# A nanobody against PqqD, change by change

## The starting design

The starting design was a 126-residue nanobody directed at coenzyme PQQ synthesis protein D (PqqD) from *Magnetospirillum gryphiswaldense*.

Target: MPTVTPHSIVDQATGPLAVEVSGEVVLMSLERGHYYGLDDIGSHIWSQVAQPVRVADLVARLAADYDGDPAVIESDVLDLLNRLLDHGLLELRTPPPAG

Starting nanobody: DVQLVESGGGLVQAGGSLRVSCAASGRTSSIYAIGWFRQAPGKEREFVAAIRLRGGRTYYADSVKGRFTISRDSAKNTVYLQMNSLKPEDTAVYYCAALRLYLGFFSQEPSDYDYWGQGTQVTVSS

Predicted complex (target, then binder):
């Protein structure tokens, strides 16, 4: 039962199609043929996971860039990332092995 | 903590029009979008239309574009679906559903919607 946590490393899944329309990202899952949308903040987060990133580091960057309670920002980011994972739009990466 | 109540369903002849309503009450500040899904007998629940509560952007399934219009009366926390040029294929139970705010994530998937109404029957006779 995979779940995104602050210790997770995540990036965009390679299967879904993504296009930017009027400053928002539109995603399409090839599996279901359904569309998903991200508004300006969600689209920014999406851009930040184009390459693998540790969630805690992502949250820290967002907290520096946006006014708000860091705990609320973390909760909201985790909720979004878990939804993206549930729909196959995001991947969890195994941390590199030590050694 | 959010309740959705549909109304306005009924029987209508093909080519006719009908408007269904969804009244939202409770803790509606956490809601990003309100939408309509429909389910015909023996079929899966399918997306029809949705409207974002901030900014009013609308979304439509391809099968209803140009015929259905979703709108909102923010003063009454009510969302309307105006259905024109109705076809027998539009016959279904229409469900109102609410999508919680997750950093502006919109979805057409029923599983992403957290609150559901009881449904209202729309029947289009040939």
């Amino acid at each position: 039962m995979p779940t995104v946590t602050p210790h997770s490393i995540v990036d965009q899944a390679t299967g879904p199609l993504a296009v930017e329309v009027s400053g928002e990202v539109v995603l399409m899952s090839l599996e279901r043929g359904h569309y998903y949308g991200l508004d300006d903040i969600g689209s920014h987060i999406w851009s930040q996971v184009a390459q693998p990133v540790r969630v805690a580091d992502l949250v820290a960057r967002l907290a520096a860039d946006y006014d708000g309670d860091p705990a609320v920002i973390e909760s909201d980011v985790l909720d979004l990332l878990n939804r993206l994972l549930d729909h196959g739009l995001l991947e969890l990466r195994t941390p590199p092995p030590a050694g | 903590d959010v309740q959705l109540v549909e109304s306005g369903g009924g029987l209508v002849q093909a080519g006719g029009s009908l408007r269904v309503s969804c009244a939202a009450s409770g803790r509606t500040s956490s809601i990003y979008a309100i939408g309509w899904f429909r389910q015909a007998p023996g079929k899966e629940r399918e997306f029809v239309a949705a409207i974002r509560l901030r900014g009013g952007r609308t979304y439509y399934a391809d099968s209803v574009k140009g015929r259905f219009t979703i709108s909102r009366d923010s003063a009454k926390n009510t969302v309307y679906l105006q259905m024109n040029s109705l076809k027998p294929e539009d016959t279904a139970v229409y469900y109102c559903a609410a999508l919680r705010l997750y950093l502006g994530f919109f979805s057409q998937e029923p599983s992403d919607y957290d609150y559901w109404g009881q449904g209202t029957q729309v029947t289009v006779s040939s």

The structures and binding effects described here, however plausible, were computed rather than measured. Numbering is sequential along each chain, and residues belong to the nanobody unless marked as the target's.

CDR3 supplied most of the interface. Phe105 lay among target Tyr36, Leu38, Leu80, Arg83 and Leu84, while Gly104 and Phe106 paired their backbones with target Asp39 and Gly37, respectively. Tyr102 and Leu103 rested against a target helix, and Gln108 against target Tyr35. Salt bridges joined Glu109 to target Arg32, Asp112 and Asp114 to target Arg83, and CDR2's Arg52 and Arg57 to target Glu24.

Each variant was compared with its parent, the best design up to that point.

## Leu103Gln + Gly104Lys + Asp112Leu

Predicted binding was examined for Leu103Gln + Gly104Lys + Asp112Leu, and the result was a large loss. No reliable pose emerged. The changes removed a hydrophobic side chain beside target Leu80 and an acidic partner of target Arg83, and enlarged the glycine, but their effects could not be separated.

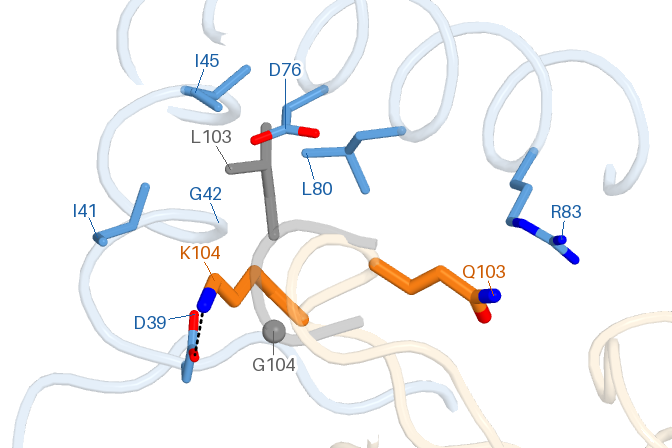
Leu103Gln and Gly104Lys near target Asp39, Asp76 and Leu80, with old side chains gray, new ones orange and target residues blue. Only one of the repeated predictions is pictured each time, with dashes for its possible hydrogen bonds; a bond that most other predictions lack is treated as absent in the text.

## Gly104Thr

The Gly104Thr variant was predicted to bind far worse and could not be placed with confidence. Threonine branches close to the main chain, which may have hindered the backbone pairing that glycine made with target Asp39.

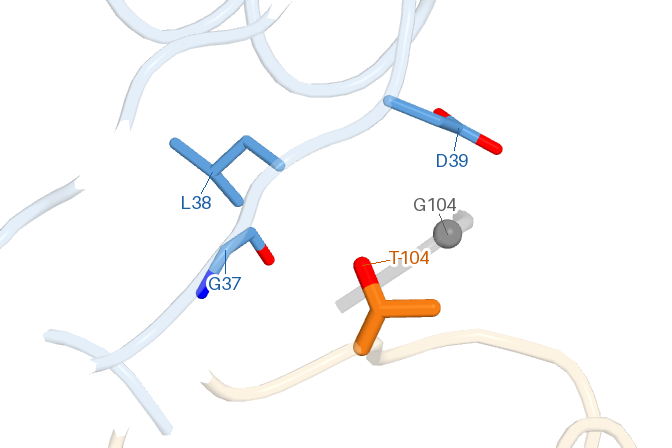
Gly104Thr laid onto the parent's pose, beside target Gly37, Leu38 and Asp39.

## Tyr102Phe + Phe105Glu

The computed outcome for Tyr102Phe + Phe105Glu was a large loss, with no dependable pose. Position 102, which had hydrogen-bonded to target Arg83, lost its hydroxyl, and position 105 brought a charge to a largely hydrophobic pocket. The latter seemed costlier chemically, though neither was isolated.

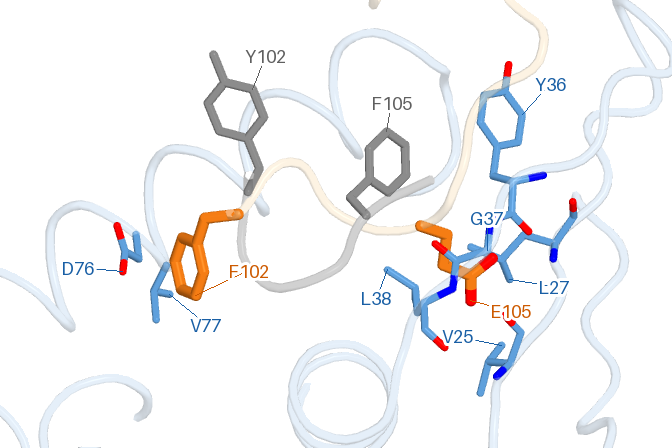
Tyr102Phe + Phe105Glu laid onto the parent's pose, near target Tyr36, Leu38 and Asp76.

## Leu101Pro

For Leu101Pro, the binding prediction returned a gain, and this variant became the parent. Neither residue touched the target steadily, so direct contacts did not explain it. Proline restricts the backbone and may have steadied CDR3.

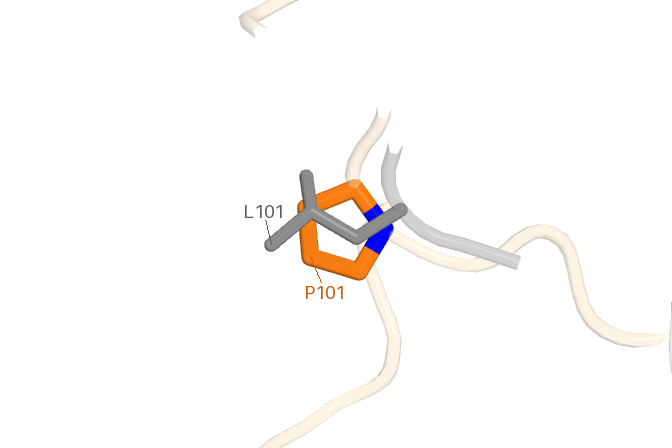
Leu101Pro, with no target residue close enough to draw.

## Tyr102Lys + Asp112Ser

The Tyr102Lys + Asp112Ser variant was expected to bind far worse. Lys102 lay against target Asp76, giving up tyrosine's hold on target Arg83. Ser112 kept hydrogen bonds to target Arg83 and His87 but lacked the salt bridge. Weaker engagement of that arginine was a plausible cause, although contacts also shifted elsewhere.

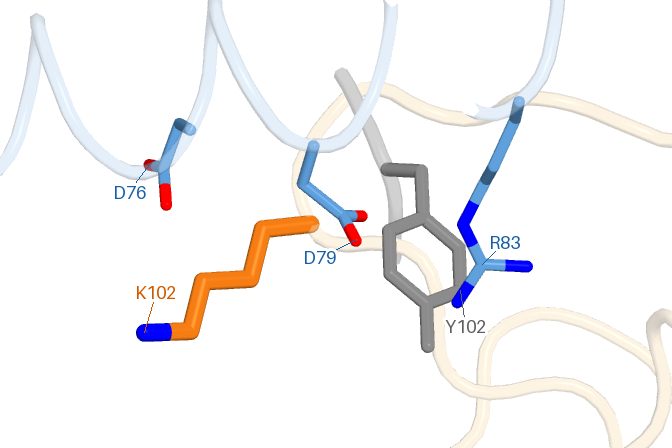
Tyr102Lys with target Asp76, Asp79 and Arg83.

## Gln108Thr

The modelled outcome for Gln108Thr was a gain, and the change was carried forward. Glutamine had simply leaned on target Tyr35. Threonine kept that contact and added hydrogen bonds with target His34 and the backbone of target Tyr35. Its short, hydroxyl-bearing side chain apparently let the loop fit closely along this strand.

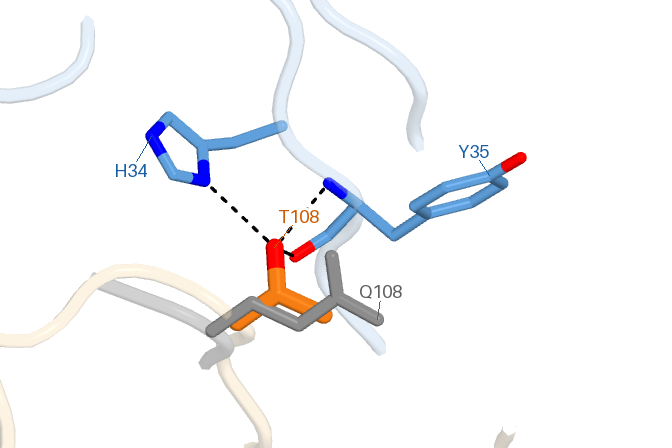
Gln108Thr with target His34 and Tyr35.

## Ile34Met + Tyr102Thr + Gly104Glu

When binding was computed for Ile34Met + Tyr102Thr + Gly104Glu, the result was a loss. Position 34 in CDR1 made no steady target contact in either form. Thr102 met target Asp79 in place of target Arg83. Glu104 retained the backbone bond to target Asp39 but brought like charges together, a possible penalty.

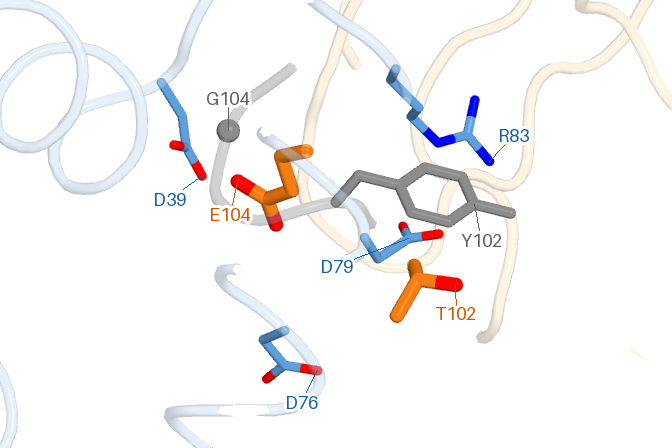
Tyr102Thr and Gly104Glu with target Asp39, Asp79 and Arg83.

## Tyr102Thr + Gly104Glu

The Tyr102Thr + Gly104Glu variant was also predicted to bind worse, so the loss did not require Ile34Met. Thr102 only grazed target Asp79 and Arg83, and Glu104 sat beside target Asp39 without glycine's backbone bond. Either change could have been responsible.

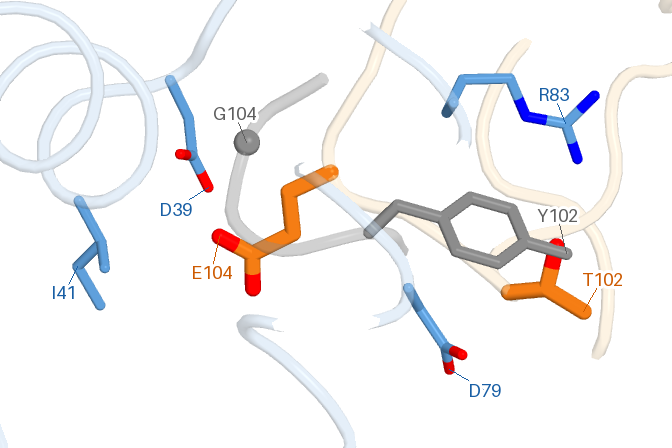
Tyr102Thr + Gly104Glu with target Asp39, Ile41, Asp79 and Arg83.

## Arg100Pro + Tyr102Thr + Leu103Gly

The predicted outcome for Arg100Pro + Tyr102Thr + Leu103Gly was a gain, and all three changes were kept. Thr102 here preserved the hydrogen bond and packing with target Arg83. Gly103 gave up leucine's packing and its backbone bond to target Gly42, while position 100 remained without a steady partner.

Elsewhere, Tyr59 and Tyr60 reached target Tyr35, and Phe105 reached target His87. Proline and glycine may have reshaped the loop, but no single change could be credited.

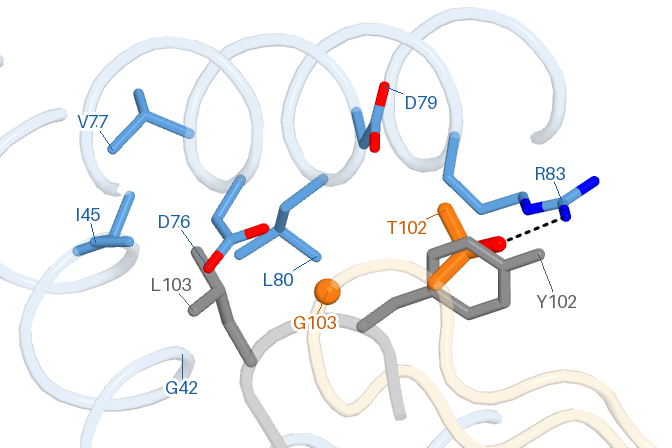
Tyr102Thr and Leu103Gly with target Gly42, Asp79, Leu80 and Arg83.

## Ser107Phe

Modelling the binding of Ser107Phe gave a large loss, with no trustworthy pose. Serine had nestled against target Tyr36, where a phenyl ring probably lacked room.

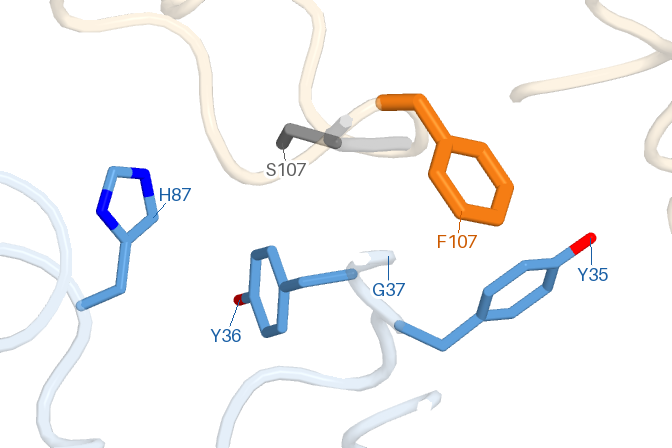
Ser107Phe laid onto the parent's pose, near target Tyr35, Tyr36 and His87.

## Asp114Gly

The Asp114Gly variant was predicted to bind about as well as the parent, which was retained. Asp114 no longer had its initial salt bridge, and glycine made no steady contact either. The bridge from Asp112 to target Arg83 disappeared without evident cost.

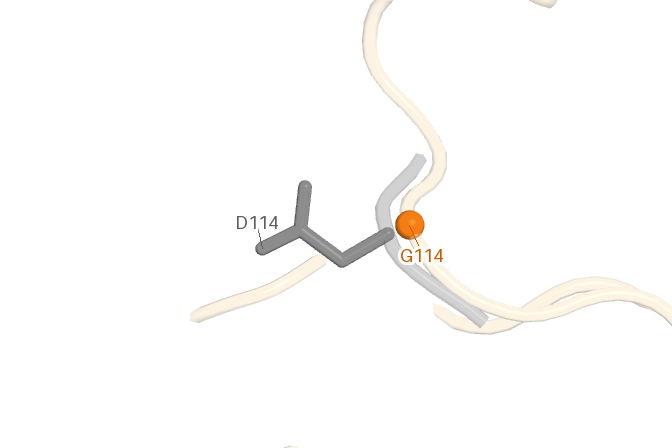
Asp114Gly, with no target residue near enough to show.

## Arg54Tyr

The computed outcome for Arg54Tyr was a wash, and the change was not kept. Neither side chain at this CDR2 position engaged the target consistently, which probably explained the tolerance.

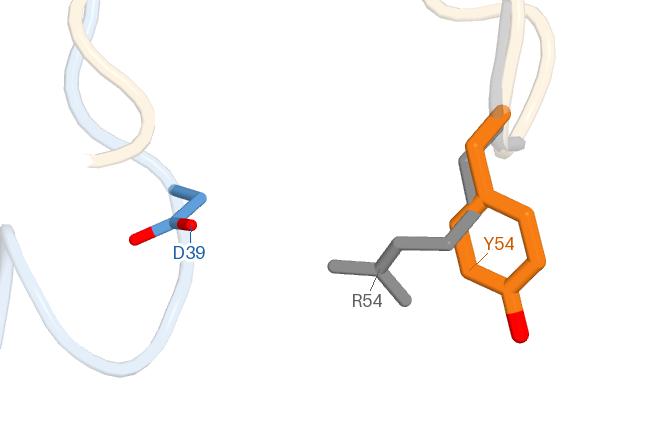
Arg54Tyr with target Asp39.

## Phe105Val

Predicted binding was examined for Phe105Val, and the result was a loss. Phenylalanine had spanned the pocket between the target's strand and helix, whereas valine reached only target Leu38. The backbone bond from Gly104 to target Asp39 also went. Hydrophobicity without sufficient size was apparently not enough.

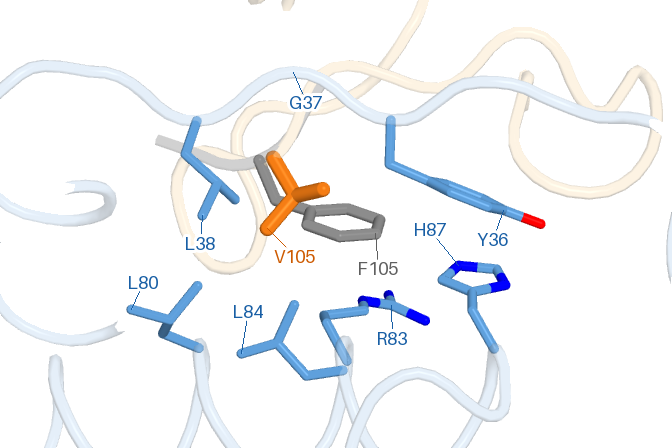
Phe105Val among target Tyr36, Leu38, Leu80, Arg83 and Leu84.

## Ser107Asn

The Ser107Asn variant was expected to bind far worse. Asparagine still touched target Tyr36, but Tyr59 and Tyr60 lost target Tyr35, which bonded to Asp62 instead, and Asp112 lost its salt bridge. Even modest extra bulk here seemed to shift the nanobody's seating.

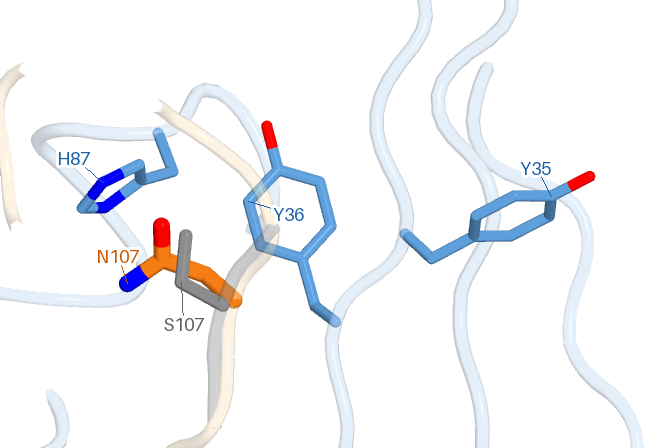
Ser107Asn with target Tyr35, Tyr36 and His87.

## Arg52Ile + Gly104Glu

The modelled outcome for Arg52Ile + Gly104Glu was a gain, making this variant the parent. The contacts did not readily explain it. Ile52 lost the salt bridge to target Glu24, and Glu104 exchanged a backbone bond with target Asp39 for a like-charge approach, although Thr102 gained a backbone hydrogen bond to target Arg83. Since Gly104Glu had also appeared in losing variants, its effect may have depended on the surrounding sequence.

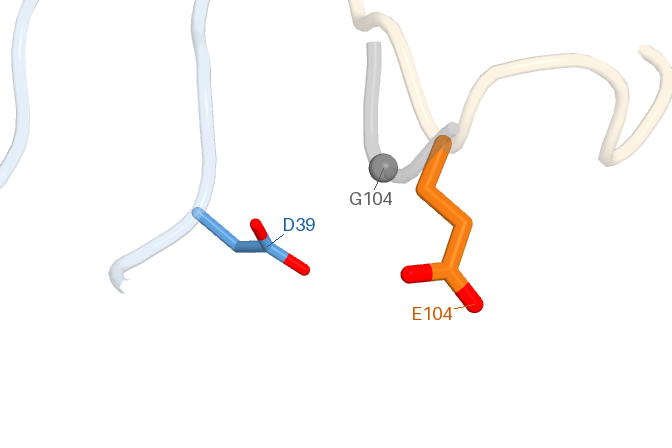
Gly104Glu with target Asp39.

## Ser107Phe + Thr108Pro

For Ser107Phe + Thr108Pro, the binding prediction returned a large loss and no credible pose. Ser107Phe had already been damaging alone. Proline lacks the backbone NH and hydroxyl that threonine offered to target His34 and Tyr35, which may have added to the harm.

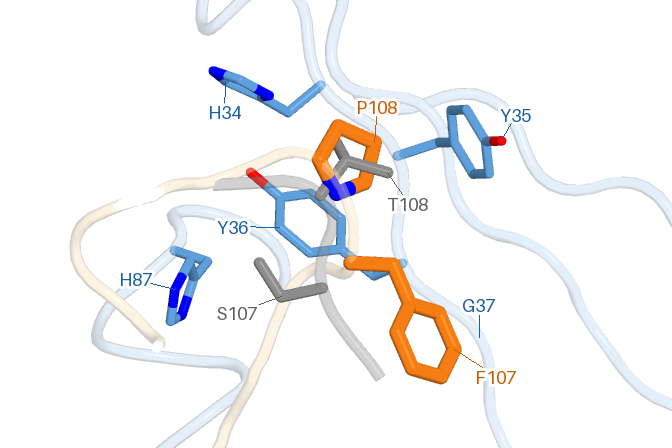
Ser107Phe + Thr108Pro laid onto the parent's pose, beside target His34, Tyr35 and Tyr36.

## Thr108Val

The Thr108Val variant was predicted to bind far worse, and its placement was uncertain. Valine resembles threonine in shape but has a methyl in place of the hydroxyl. This suggested that the site beside target His34 and Tyr35 needed a polar group, which the original glutamine had also carried.

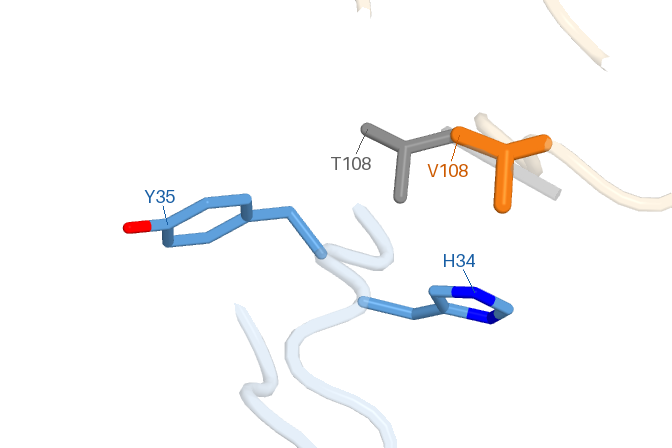
Thr108Val with target His34 and Tyr35.

## Thr102Lys + Glu104Gly + Phe106Leu

The computed outcome for Thr102Lys + Glu104Gly + Phe106Leu was a large loss. Lys102 formed a salt bridge with target Asp79, and Gly104 recovered its backbone bond to target Asp39. However, Leu106 lost the ring's contact with target Tyr35, and target Arg83 lost its hydrogen bond with position 102 and its salt bridge with Asp112. The cause was not isolated, but attractive new contacts did not guarantee a better prediction.

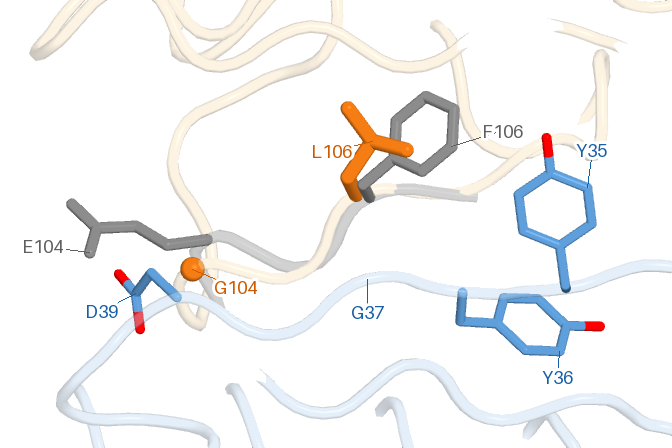
Glu104Gly and Phe106Leu with target Tyr35, Tyr36, Gly37 and Asp39.

## The final design

The best design carried Arg52Ile + Arg100Pro + Leu101Pro + Tyr102Thr + Leu103Gly + Gly104Glu + Gln108Thr. It was predicted to bind far better than the start, with a confidently modelled interface.

Final nanobody: DVQLVESGGGLVQAGGSLRVSCAASGRTSSIYAIGWFRQAPGKEREFVAAIILRGGRTYYADSVKGRFTISRDSAKNTVYLQMNSLKPEDTAVYYCAALPPTGEFFSTEPSDYDYWGQGTQVTVSS

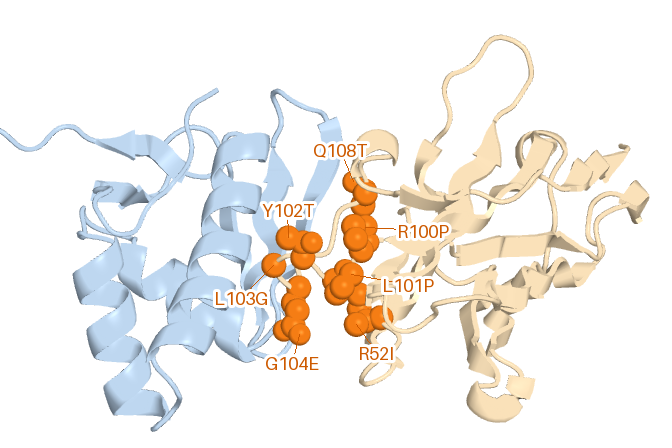
The final complex, with the target pale blue, the nanobody pale orange and side chains that differ from the start as orange spheres.

## What PqqD wants from a binder

The predictions favored an interface centered on CDR3 positions 105 to 108. Position 105 did best with a large aromatic side chain among target Tyr36, Leu38, Leu80 and Leu84. Phe106 paired its backbone with target Gly37 and touched target Tyr35, though it was never changed alone. Position 107 favored the small serine, and position 108 a threonine hydrogen-bonding to target His34 and Tyr35.

Around this core, the favored design kept acidic Glu109 and Asp112 opposite target Arg32 and Arg83, and basic Arg57 opposite target Glu24. Proline at 101 helped without steady contact, while positions 54 and 114 tolerated the changes tried. Positions 102 to 104 were best judged in combination, although threonine at 104 fared badly alone. The clearest things to avoid, by these predictions, were a smaller or probably a charged side chain at 105, added bulk at 107, and a nonpolar residue at 108.